# A minibinder against endoribonuclease YbeY from Burkholderiaceae

Target sequence: MNKLPSIELQYASAALKNKVMSIASEKEIGQWAKKCFTNFGRITVRFINKAEAHDLNLFFRGFDKPSNVLTFPYHSKDEAIDADIVLCMPIVCLEAKVQGKSVKDHLAHLLIHGCLHAQGHDHMSKTQTKKMEALEIKLLASIGIGNPY

Starting binder sequence: DKEELKKLLKIAYKEYSKFKKLVKEFSDSSDGISEDQQEVLEELKQLLKKIYRAARNVESKGESSDEFYSLLKEFNSVLAAAEKDVASAANQ

Predicted starting complex, target first:
């Protein structure tokens, strides 16, 4: 019988916490993340602004722009899950508006996306992309959210 | 405090970027990056990820800054040794 990871939520500011809480409860966000995993471990979901997202994306990925979500795995393949999923809320909100999605649906999608990356899923090829997108669609459906693709 | 940790983290980012650029410039003037240099670059990057986590845990969880400074000390030690190795190779 598999145990699920513990989920910790962090906010870079009180304003970010208030914004996220207006979109979804901490319990809901924790449940979304837990659905992605079958292993023991620790997942930290951190909500940040554009400045921190820009610094992280530039330094760790080499892109001079903020990213919507970044995943930092700290575990090796045979170890318990230990990862950070870092979400840039201004970008999440902007993308939801541009794509005509609710912010809640888009946030859930990006969190699930980051959680799959923490497990070693990738989208470097068309085959990997289709597989990862299929998992995302299935997980989103399990929480009542339609196909984002 | 947390502003001090942010400043130190940005300095560490810059030092890593300078060293990575130095290694790339050295490899362009020789027959490539050595396996040892590749391993050190990855070790430094992993240390920086842990330093970032330690900094945010001080900010968000009220943890002691001891882990942040211990990891930063390790990063600086690994970096200094790696810089000496590159300097020695450049003088051959």
């Amino acid at each position: 019988m598999n145990k699920l990871p513990s989920i910790e939520l962090q906010y870079a500011s009180a304003a970010l916490k208030n914004k996220v809480m207006s979109i979804a409860s901490e319990k809901e966000i924790g449940q979304w993340a837990k659905k992605c995993f079958t292993n023991f471990g620790r997942i930290t979901v951190r909500f940040i602004n554009k400045a921190e997202a820009h610094d992280l994306n530039l330094f760790f990925r080499g892109f001079d722009k903020p990213s919507n979500v970044l995943t930092f795995p700290y575990h090796s393949k045979d170890e318990a899950i230990d990862a950070d999923i870092v979400l840039c809320m201004p970008i999440v909100c902007l993308e939801a508006k541009v794509q005509g999605k609710s912010v809640k649906d888009h946030l859930a999608h990006l969190l699930i996306h980051g959680c799959l990356h923490a497990q070693g899923h990738d989208h470097m090829s068309k085959t990997q992309t289709k597989k990862m997108e299929a998992l995302e669609i299935k997980l989103l459906a399990s929480i009542g959210i339609g196909n984002p693709y | 405090d947390k502003e001090e940790l942010k400043k130190l983290l940005k300095i560490a980012y810059k030092e890593y970027s300078k060293f990575k650029k130095l290694v790339k410039e050295f490899s362009d003037s020789s027959d490539g990056i050595s396996e040892d240099q590749q391993e050190v670059l990855e070790e430094l990057k992993q240390l920086l990820k842990k330093i970032y986590r330690a900094a945010r845990n001080v900010e968000s969880k009220g943890e002691s800054s001891d882990e942040f400074y211990s990891l930063l000390k390790e990063f600086n030690s690994v970096l200094a040794a790696a810089e000496k190795d590159v300097a020695s190779a450049a003088n051959q």

All structures and effects on binding described here were computational predictions, and none was measured.

## The target's Phe59, Phe60 and neighbouring helical residues

The first design carried Tyr13Leu and Ala55Trp, and its complex was predicted to be more stable than the starting one. Leu13 lay against the target's Phe59 and Phe60, as the tyrosine had, while Trp55 reached the target's Glu52 from a position that had made no steady contact. The binder's Lys14 and Ser17 also settled against Phe59, and a hydrogen bond to the Phe60 backbone passed from its Lys45 to its Lys20. A smaller residue at 13 may have let the first helix sit closer, though either edit could have supplied the gain. This design became the parent.

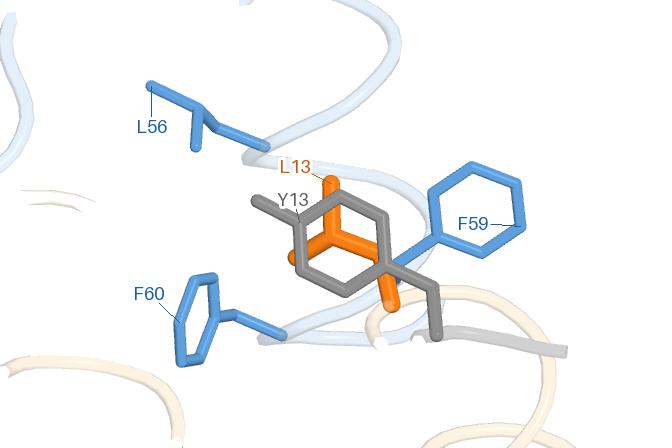
Tyr13Leu beside the target's Leu56, Phe59 and Phe60, with the old side chain gray, the new one orange and target residues blue. Only one of the repeated predictions is pictured each time, with dashes for its possible hydrogen bonds; the text counts only contacts that most of the models share.

The next design combined Lys10Asn and Lys61Gln, and the predicted result was impaired binding. The binder's lysines had formed salt bridges with the target's Asp55 and Glu8, respectively. Asn10 only grazed Asp55, and Gln61 moved over to the target's Gln10. Neutral amides cannot replace these charge pairs, which probably explained the loss.

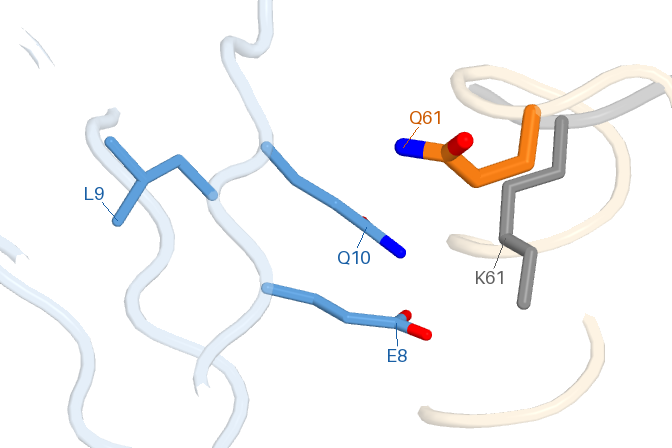
Lys61Gln with the target's Glu8, Leu9 and Gln10.

## The target's strands and the adjoining helical face

The expected effect of Arg56Leu with Lys61Gly on affinity was detrimental. Leu56 of the binder still touched the target's Arg46 but could not keep the arginine's salt bridge to Asp84, and Gly61 had nothing to offer the target's Glu8. The binder's Ser60 also lost its hydrogen bond to Arg46. New packing by neighbouring residues apparently did not make up for these polar contacts.

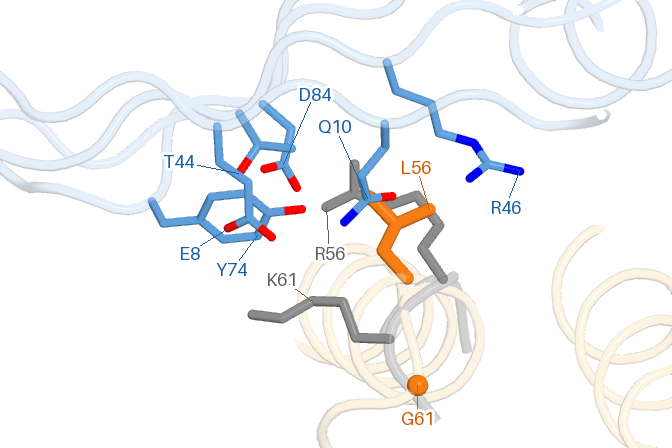
Arg56Leu and Lys61Gly with the target's Glu8, Gln10, Thr44, Arg46, Tyr74 and Asp84.

A design with Leu13Lys, Leu48Gln and Lys61Arg was predicted to bind far less avidly than the parent. Lys13 left the target's two phenylalanines for its Asp55, which the binder's Lys10 gave up, and the binder's Lys14 and Ser17 came away from Phe59. Gln48 still met the target's Phe60, but with a polar group. Arg61 of the binder kept the bridge to the target's Glu8 while approaching the like charge of Arg42. Poorer cover of the aromatic rings was a plausible cause, though no edit was isolated.

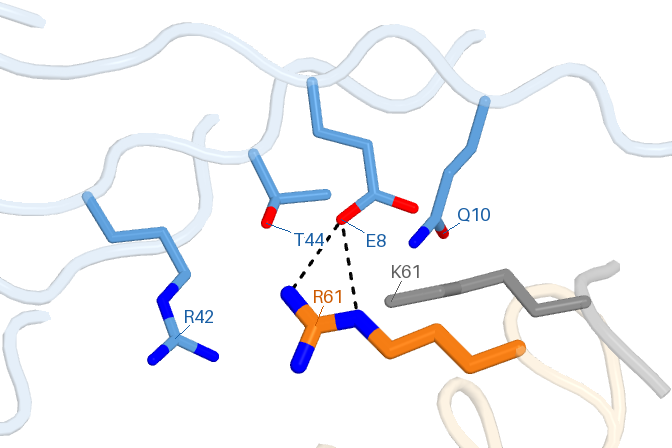
Lys61Arg with the target's Glu8, Gln10, Arg42 and Thr44.

With Lys45Glu and Lys50Asn, the modelled complex became more stable. Glu45 rested against the target's Phe60, which the lysine had only brushed, while Asn50 made less contact with the target's Tyr74 than before. These small shifts did not clearly explain the gain, although an acid at 45 might suit the target's nearby Arg61. Both edits were carried forward in the new parent.

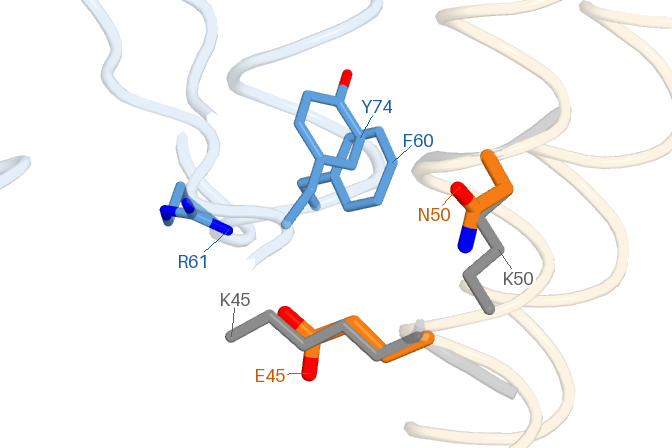
Lys45Glu and Lys50Asn with the target's Phe60, Arg61 and Tyr74.

## Around the target's Tyr74, Asp82 and Asp84

The binder was next changed by Lys20Ile and Arg53His, and a large impairment of binding was predicted. Arg53 had lain along the target's Tyr74 and formed a salt bridge with Asp82, despite the nearby positive charge of Arg42. Histidine, shorter and mostly neutral, kept only the ring contact. Ile20 lost what little contact the lysine had with the target's Phe60, so the missing bridge looked the likelier cause.

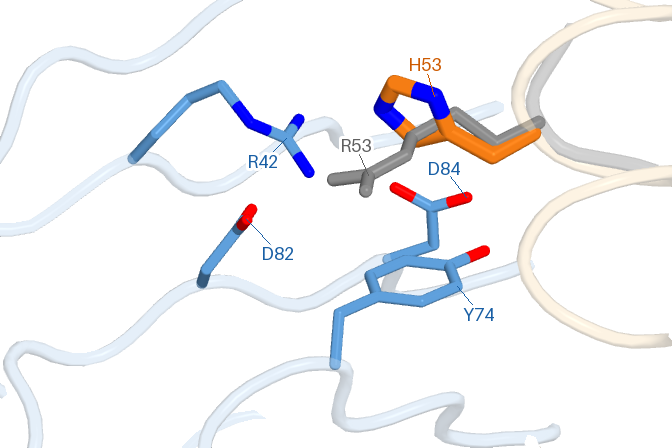
Arg53His with the target's Arg42, Tyr74, Asp82 and Asp84.

The computed effect of Lys10Ala with Arg56Glu was strongly detrimental. The binder could no longer be placed reliably, so only the old contacts offered clues. Its Lys10 had paired with the target's Asp55, and its Arg56 had stretched across the target's Gln10, Thr44 and Arg46, hydrogen-bonding to Thr44 and pairing with Asp84. A glutamate there would presumably repel Asp84.

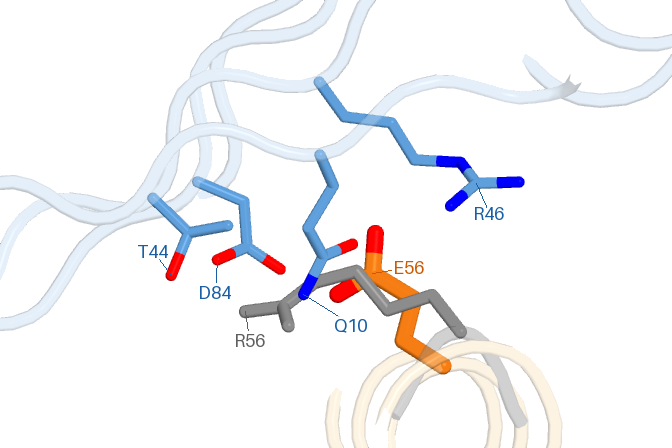
Arg56Glu with the target's Gln10, Thr44, Arg46 and Asp84.

The design bearing Arg53Asn, Arg56Phe and Lys61Glu was expected to bind far less avidly than the parent. No dependable binding geometry emerged. The edits removed the positive partners of the target's Asp82, Asp84 and Glu8, and probably left an acidic surface facing nothing complementary.

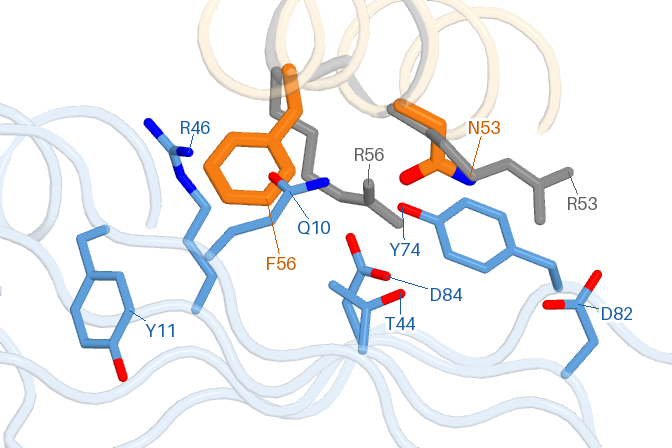
Arg56Phe and Arg53Asn, laid onto the parent's pose, with the target's Gln10, Tyr11, Thr44, Arg46, Tyr74, Asp82 and Asp84.

Once the binder acquired Lys10Ser, Arg53Met and Ser60Pro, the predicted complex was much less stable. Its arrangement was again uncertain. Serine and methionine could not maintain the bridges to the target's Asp55 and Asp82. Proline lacked the hydroxyl with which the binder's Ser60 could bond to the target's Arg46, and may also have distorted the end of the second helix.

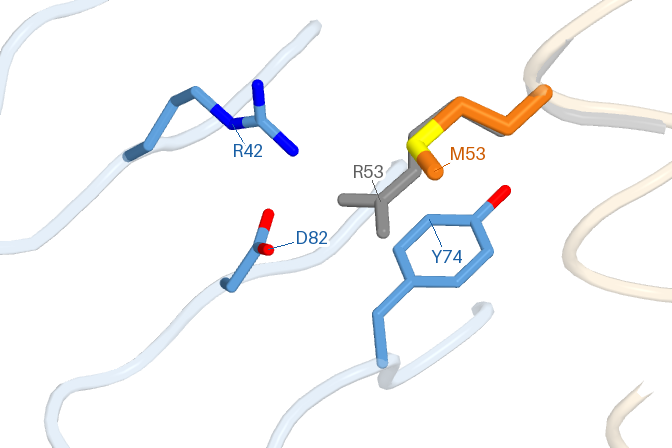
Arg53Met with the target's Arg42, Tyr74 and Asp82.

Arg53Lys and Arg56Lys together brought a predicted impairment of binding. Both lysines kept their salt bridges, to the target's Asp82 and Asp84, but Lys56 no longer reached the target's Gln10 or Thr44. The binder's Lys49 also lost a hydrogen bond to the target's Pro73 backbone. Charge alone thus seemed insufficient, and arginine's longer reach and broad guanidinium group probably mattered too.

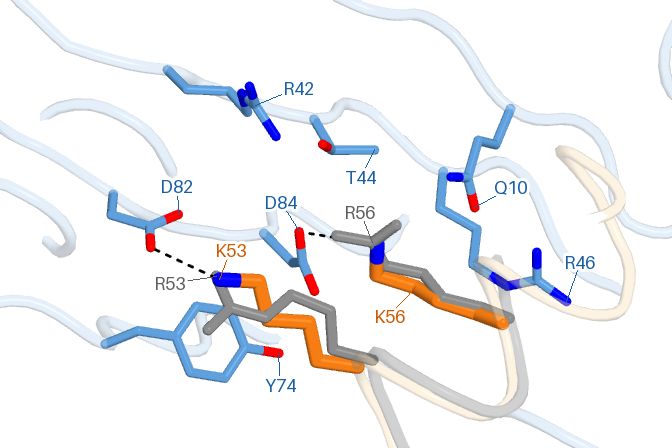
Arg56Lys and Arg53Lys with the target's Gln10, Arg42, Thr44, Arg46, Tyr74, Asp82 and Asp84.

For Gln46Glu, Leu48Ile and Arg53Ile, the expected effect on affinity was severely detrimental. The binder's Glu46 lost a marginal contact with the target's Tyr74, and Ile48 stayed on the target's Phe60. Ile53, like histidine earlier, touched Tyr74 without bridging to Asp82, and the binder's Lys49 and Tyr52 slipped off the target's Phe72. Besides the lost charge, two β-branched residues may have suited the helix poorly.

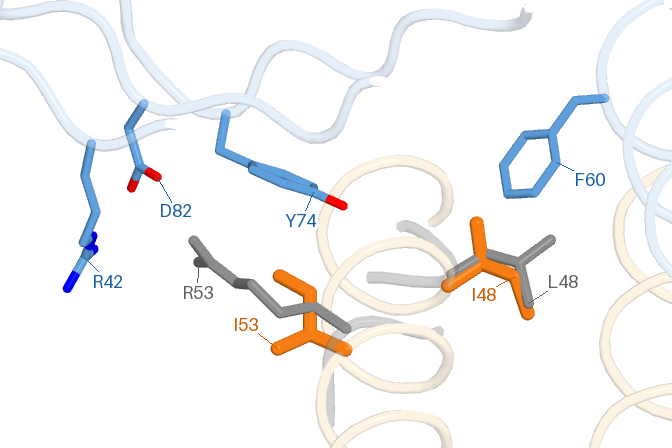
Arg53Ile and Leu48Ile with the target's Arg42, Phe60, Tyr74 and Asp82.

## The target's Arg46, Phe72 and their surroundings

The Glu45Phe, Tyr52Trp and Ser60Glu design was predicted to bind much less avidly than the parent. Phe45 kept contact with the target's Phe60, and Glu60 formed a salt bridge with the target's Arg46. The binder's Tyr52 had nestled against the target's Leu56 and Phe72 while hydrogen-bonding to Arg46 and Glu52. Tryptophan spread further, to the target's Asp84 and Val86, but made neither bond. The binder's Trp55 also left the target's Glu52, and its Arg56 traded a hydrogen bond to Thr44 for one to Gln10. Added bulk may have disturbed a well-fitted polar network.

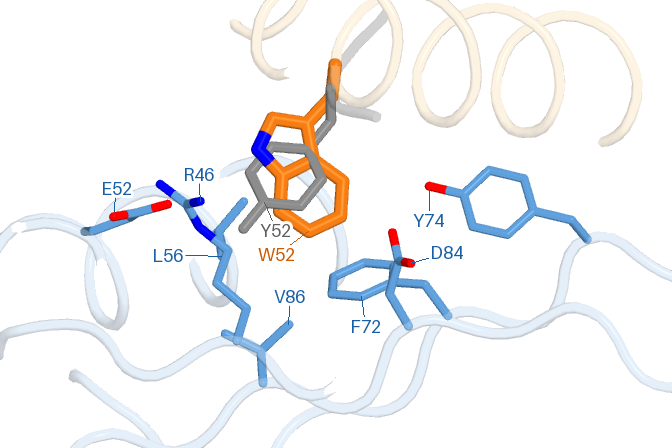
Tyr52Trp with the target's Arg46, Glu52, Leu56, Phe72, Tyr74, Asp84 and Val86.

With Arg53Val and Arg56Ser, the complex was computed to be far less stable. The binder found no well-defined position. Neither short, neutral side chain could pair with the target's Asp82 or Asp84. Set beside the milder loss with two lysines, this suggested that positive charge here helped hold the binder in place.

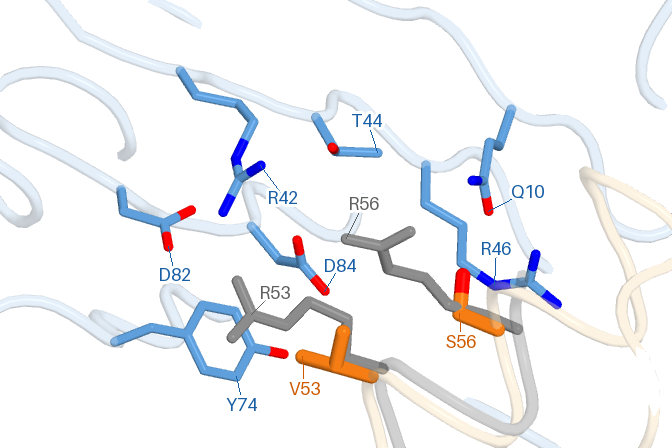
Arg56Ser and Arg53Val, laid onto the parent's pose, with the target's Gln10, Arg42, Thr44, Arg46, Tyr74, Asp82 and Asp84.

Asn50Glu, Tyr52Lys and Arg53Leu led to a large predicted impairment. The modelled placement was too uncertain to read new contacts from. The binder's Asn50 had been peripheral, so the likelier causes were the loss of its Tyr52 ring from the target's Leu56 and Phe72, and of its bridge to Asp82.

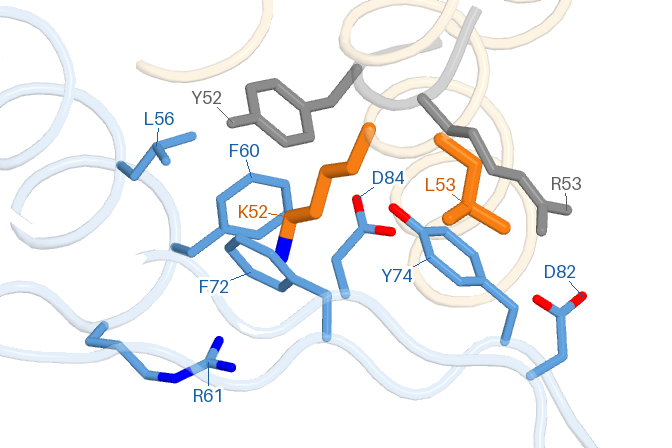
Tyr52Lys and Arg53Leu, laid onto the parent's pose, with the target's Leu56, Phe60, Arg61, Phe72, Tyr74, Asp82 and Asp84.

## The aromatic surface from the target's Phe59 to Tyr74

The expected effect of Tyr16Phe, Leu48Ala and Lys49Met on affinity was beneficial. Phe16 met the target's Phe60, whereas the tyrosine had only skimmed Phe59, and Ala48 stayed in contact with Phe60 despite its size. Met49 gave up the lysine's hydrogen bond to the target's Pro73 backbone and lay against Phe60, Phe72, Pro73 and Tyr74. A flexible, uncharged chain plausibly suited these rings better, though the credit could not be divided among the edits. This design became the parent.

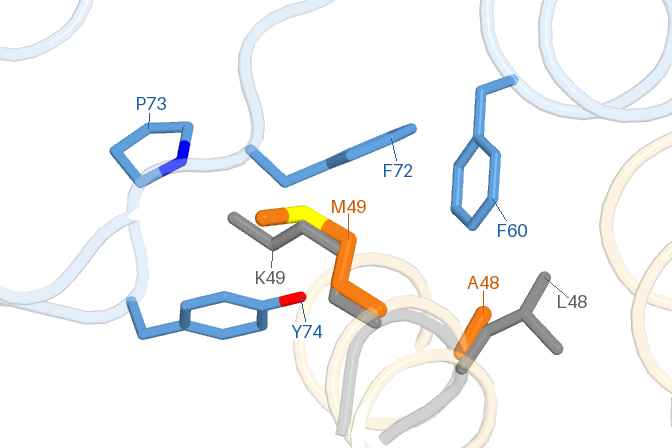
Lys49Met and Leu48Ala with the target's Phe60, Phe72, Pro73 and Tyr74.

A design with Leu13Lys, Lys14Gln and Arg56Ala was predicted to bind less avidly than this parent. Lys13 again left the phenylalanines and took the target's Asp55 from the binder's Lys10. Gln14 lost the target's Phe59, although the binder's Phe16, Phe19 and Lys20 moved against it, perhaps cushioning the loss. Ala56 kept only a contact with the target's Arg46, forfeiting the bonds to Thr44 and Asp84.

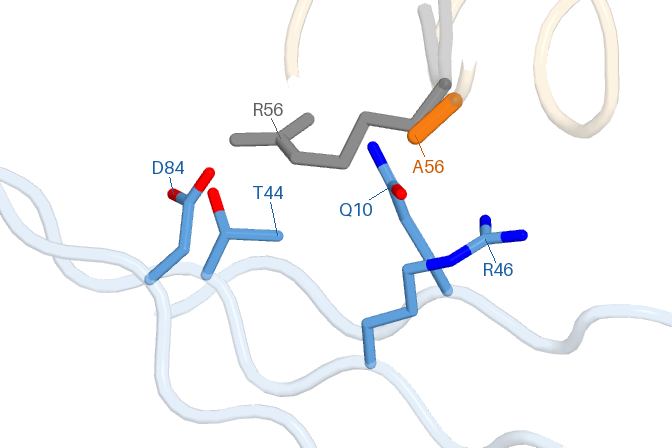
Arg56Ala with the target's Gln10, Thr44, Arg46 and Asp84.

With Ser17Gly and Ser65Thr, the modelled complex was about as stable as before. Gly17 had less contact with the target's Phe59, and the binder's Lys10 also came off that ring. Position 65, in the binder's third helix, made no steady contact with either side chain. These contacts with Phe59 seemed dispensable, and the parent was retained.

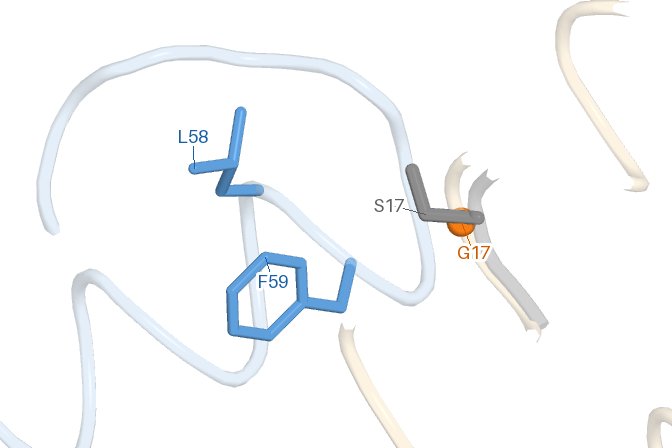
Ser17Gly with the target's Leu58 and Phe59.

## The complex as a whole

The best design carried Tyr13Leu, Tyr16Phe, Lys45Glu, Leu48Ala, Lys49Met, Lys50Asn and Ala55Trp. It was predicted to bind far better than the starting binder, with a confidently modelled interface in which its Glu45 formed a salt bridge with the target's Arg61.

Final binder sequence: DKEELKKLLKIALKEFSKFKKLVKEFSDSSDGISEDQQEVLEELEQLAMNIYRAWRNVESKGESSDEFYSLLKEFNSVLAAAEKDVASAANQ

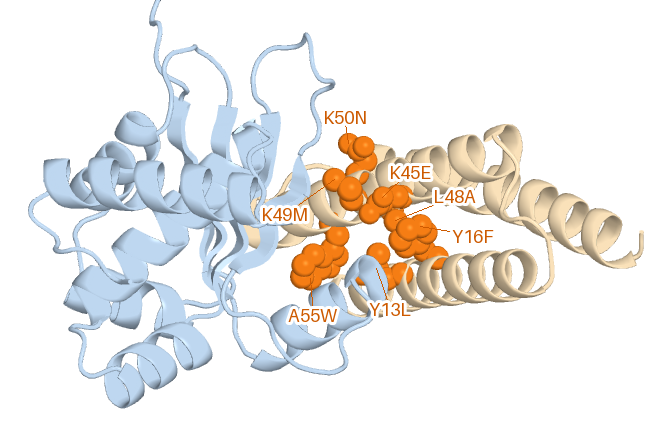
The whole final complex, with the target pale blue, the binder pale orange and side chains that differ from the start as orange spheres.

## What this target wants from a binder

The predictions favored nonpolar cover for the target's Phe59, Phe60, Phe72 and Tyr74, supplied by the binder's Leu13, Phe16, Ala48 and Met49. Beside these, they favored tyrosine at binder position 52, where it could both fill space and hydrogen-bond to the target's Arg46 and Glu52. The binder's Trp55 and Glu45 accompanied gains, while its Ser60 supplied a further bond to Arg46.

The target's acids called for long, positive side chains: arginines at binder positions 53 and 56 for Asp82 and Asp84, and lysines at 10 and 61 for Asp55 and Glu8. Every design that replaced one of these fared worse, most sharply when position 53 lost its charge.

The predictions argued against neutral or acidic residues at those sites, lysine at binder position 13, and tryptophan or lysine at 52, while positions 17 and 65 appeared tolerant. Because edits always came in groups, each preference remained an inference about combinations.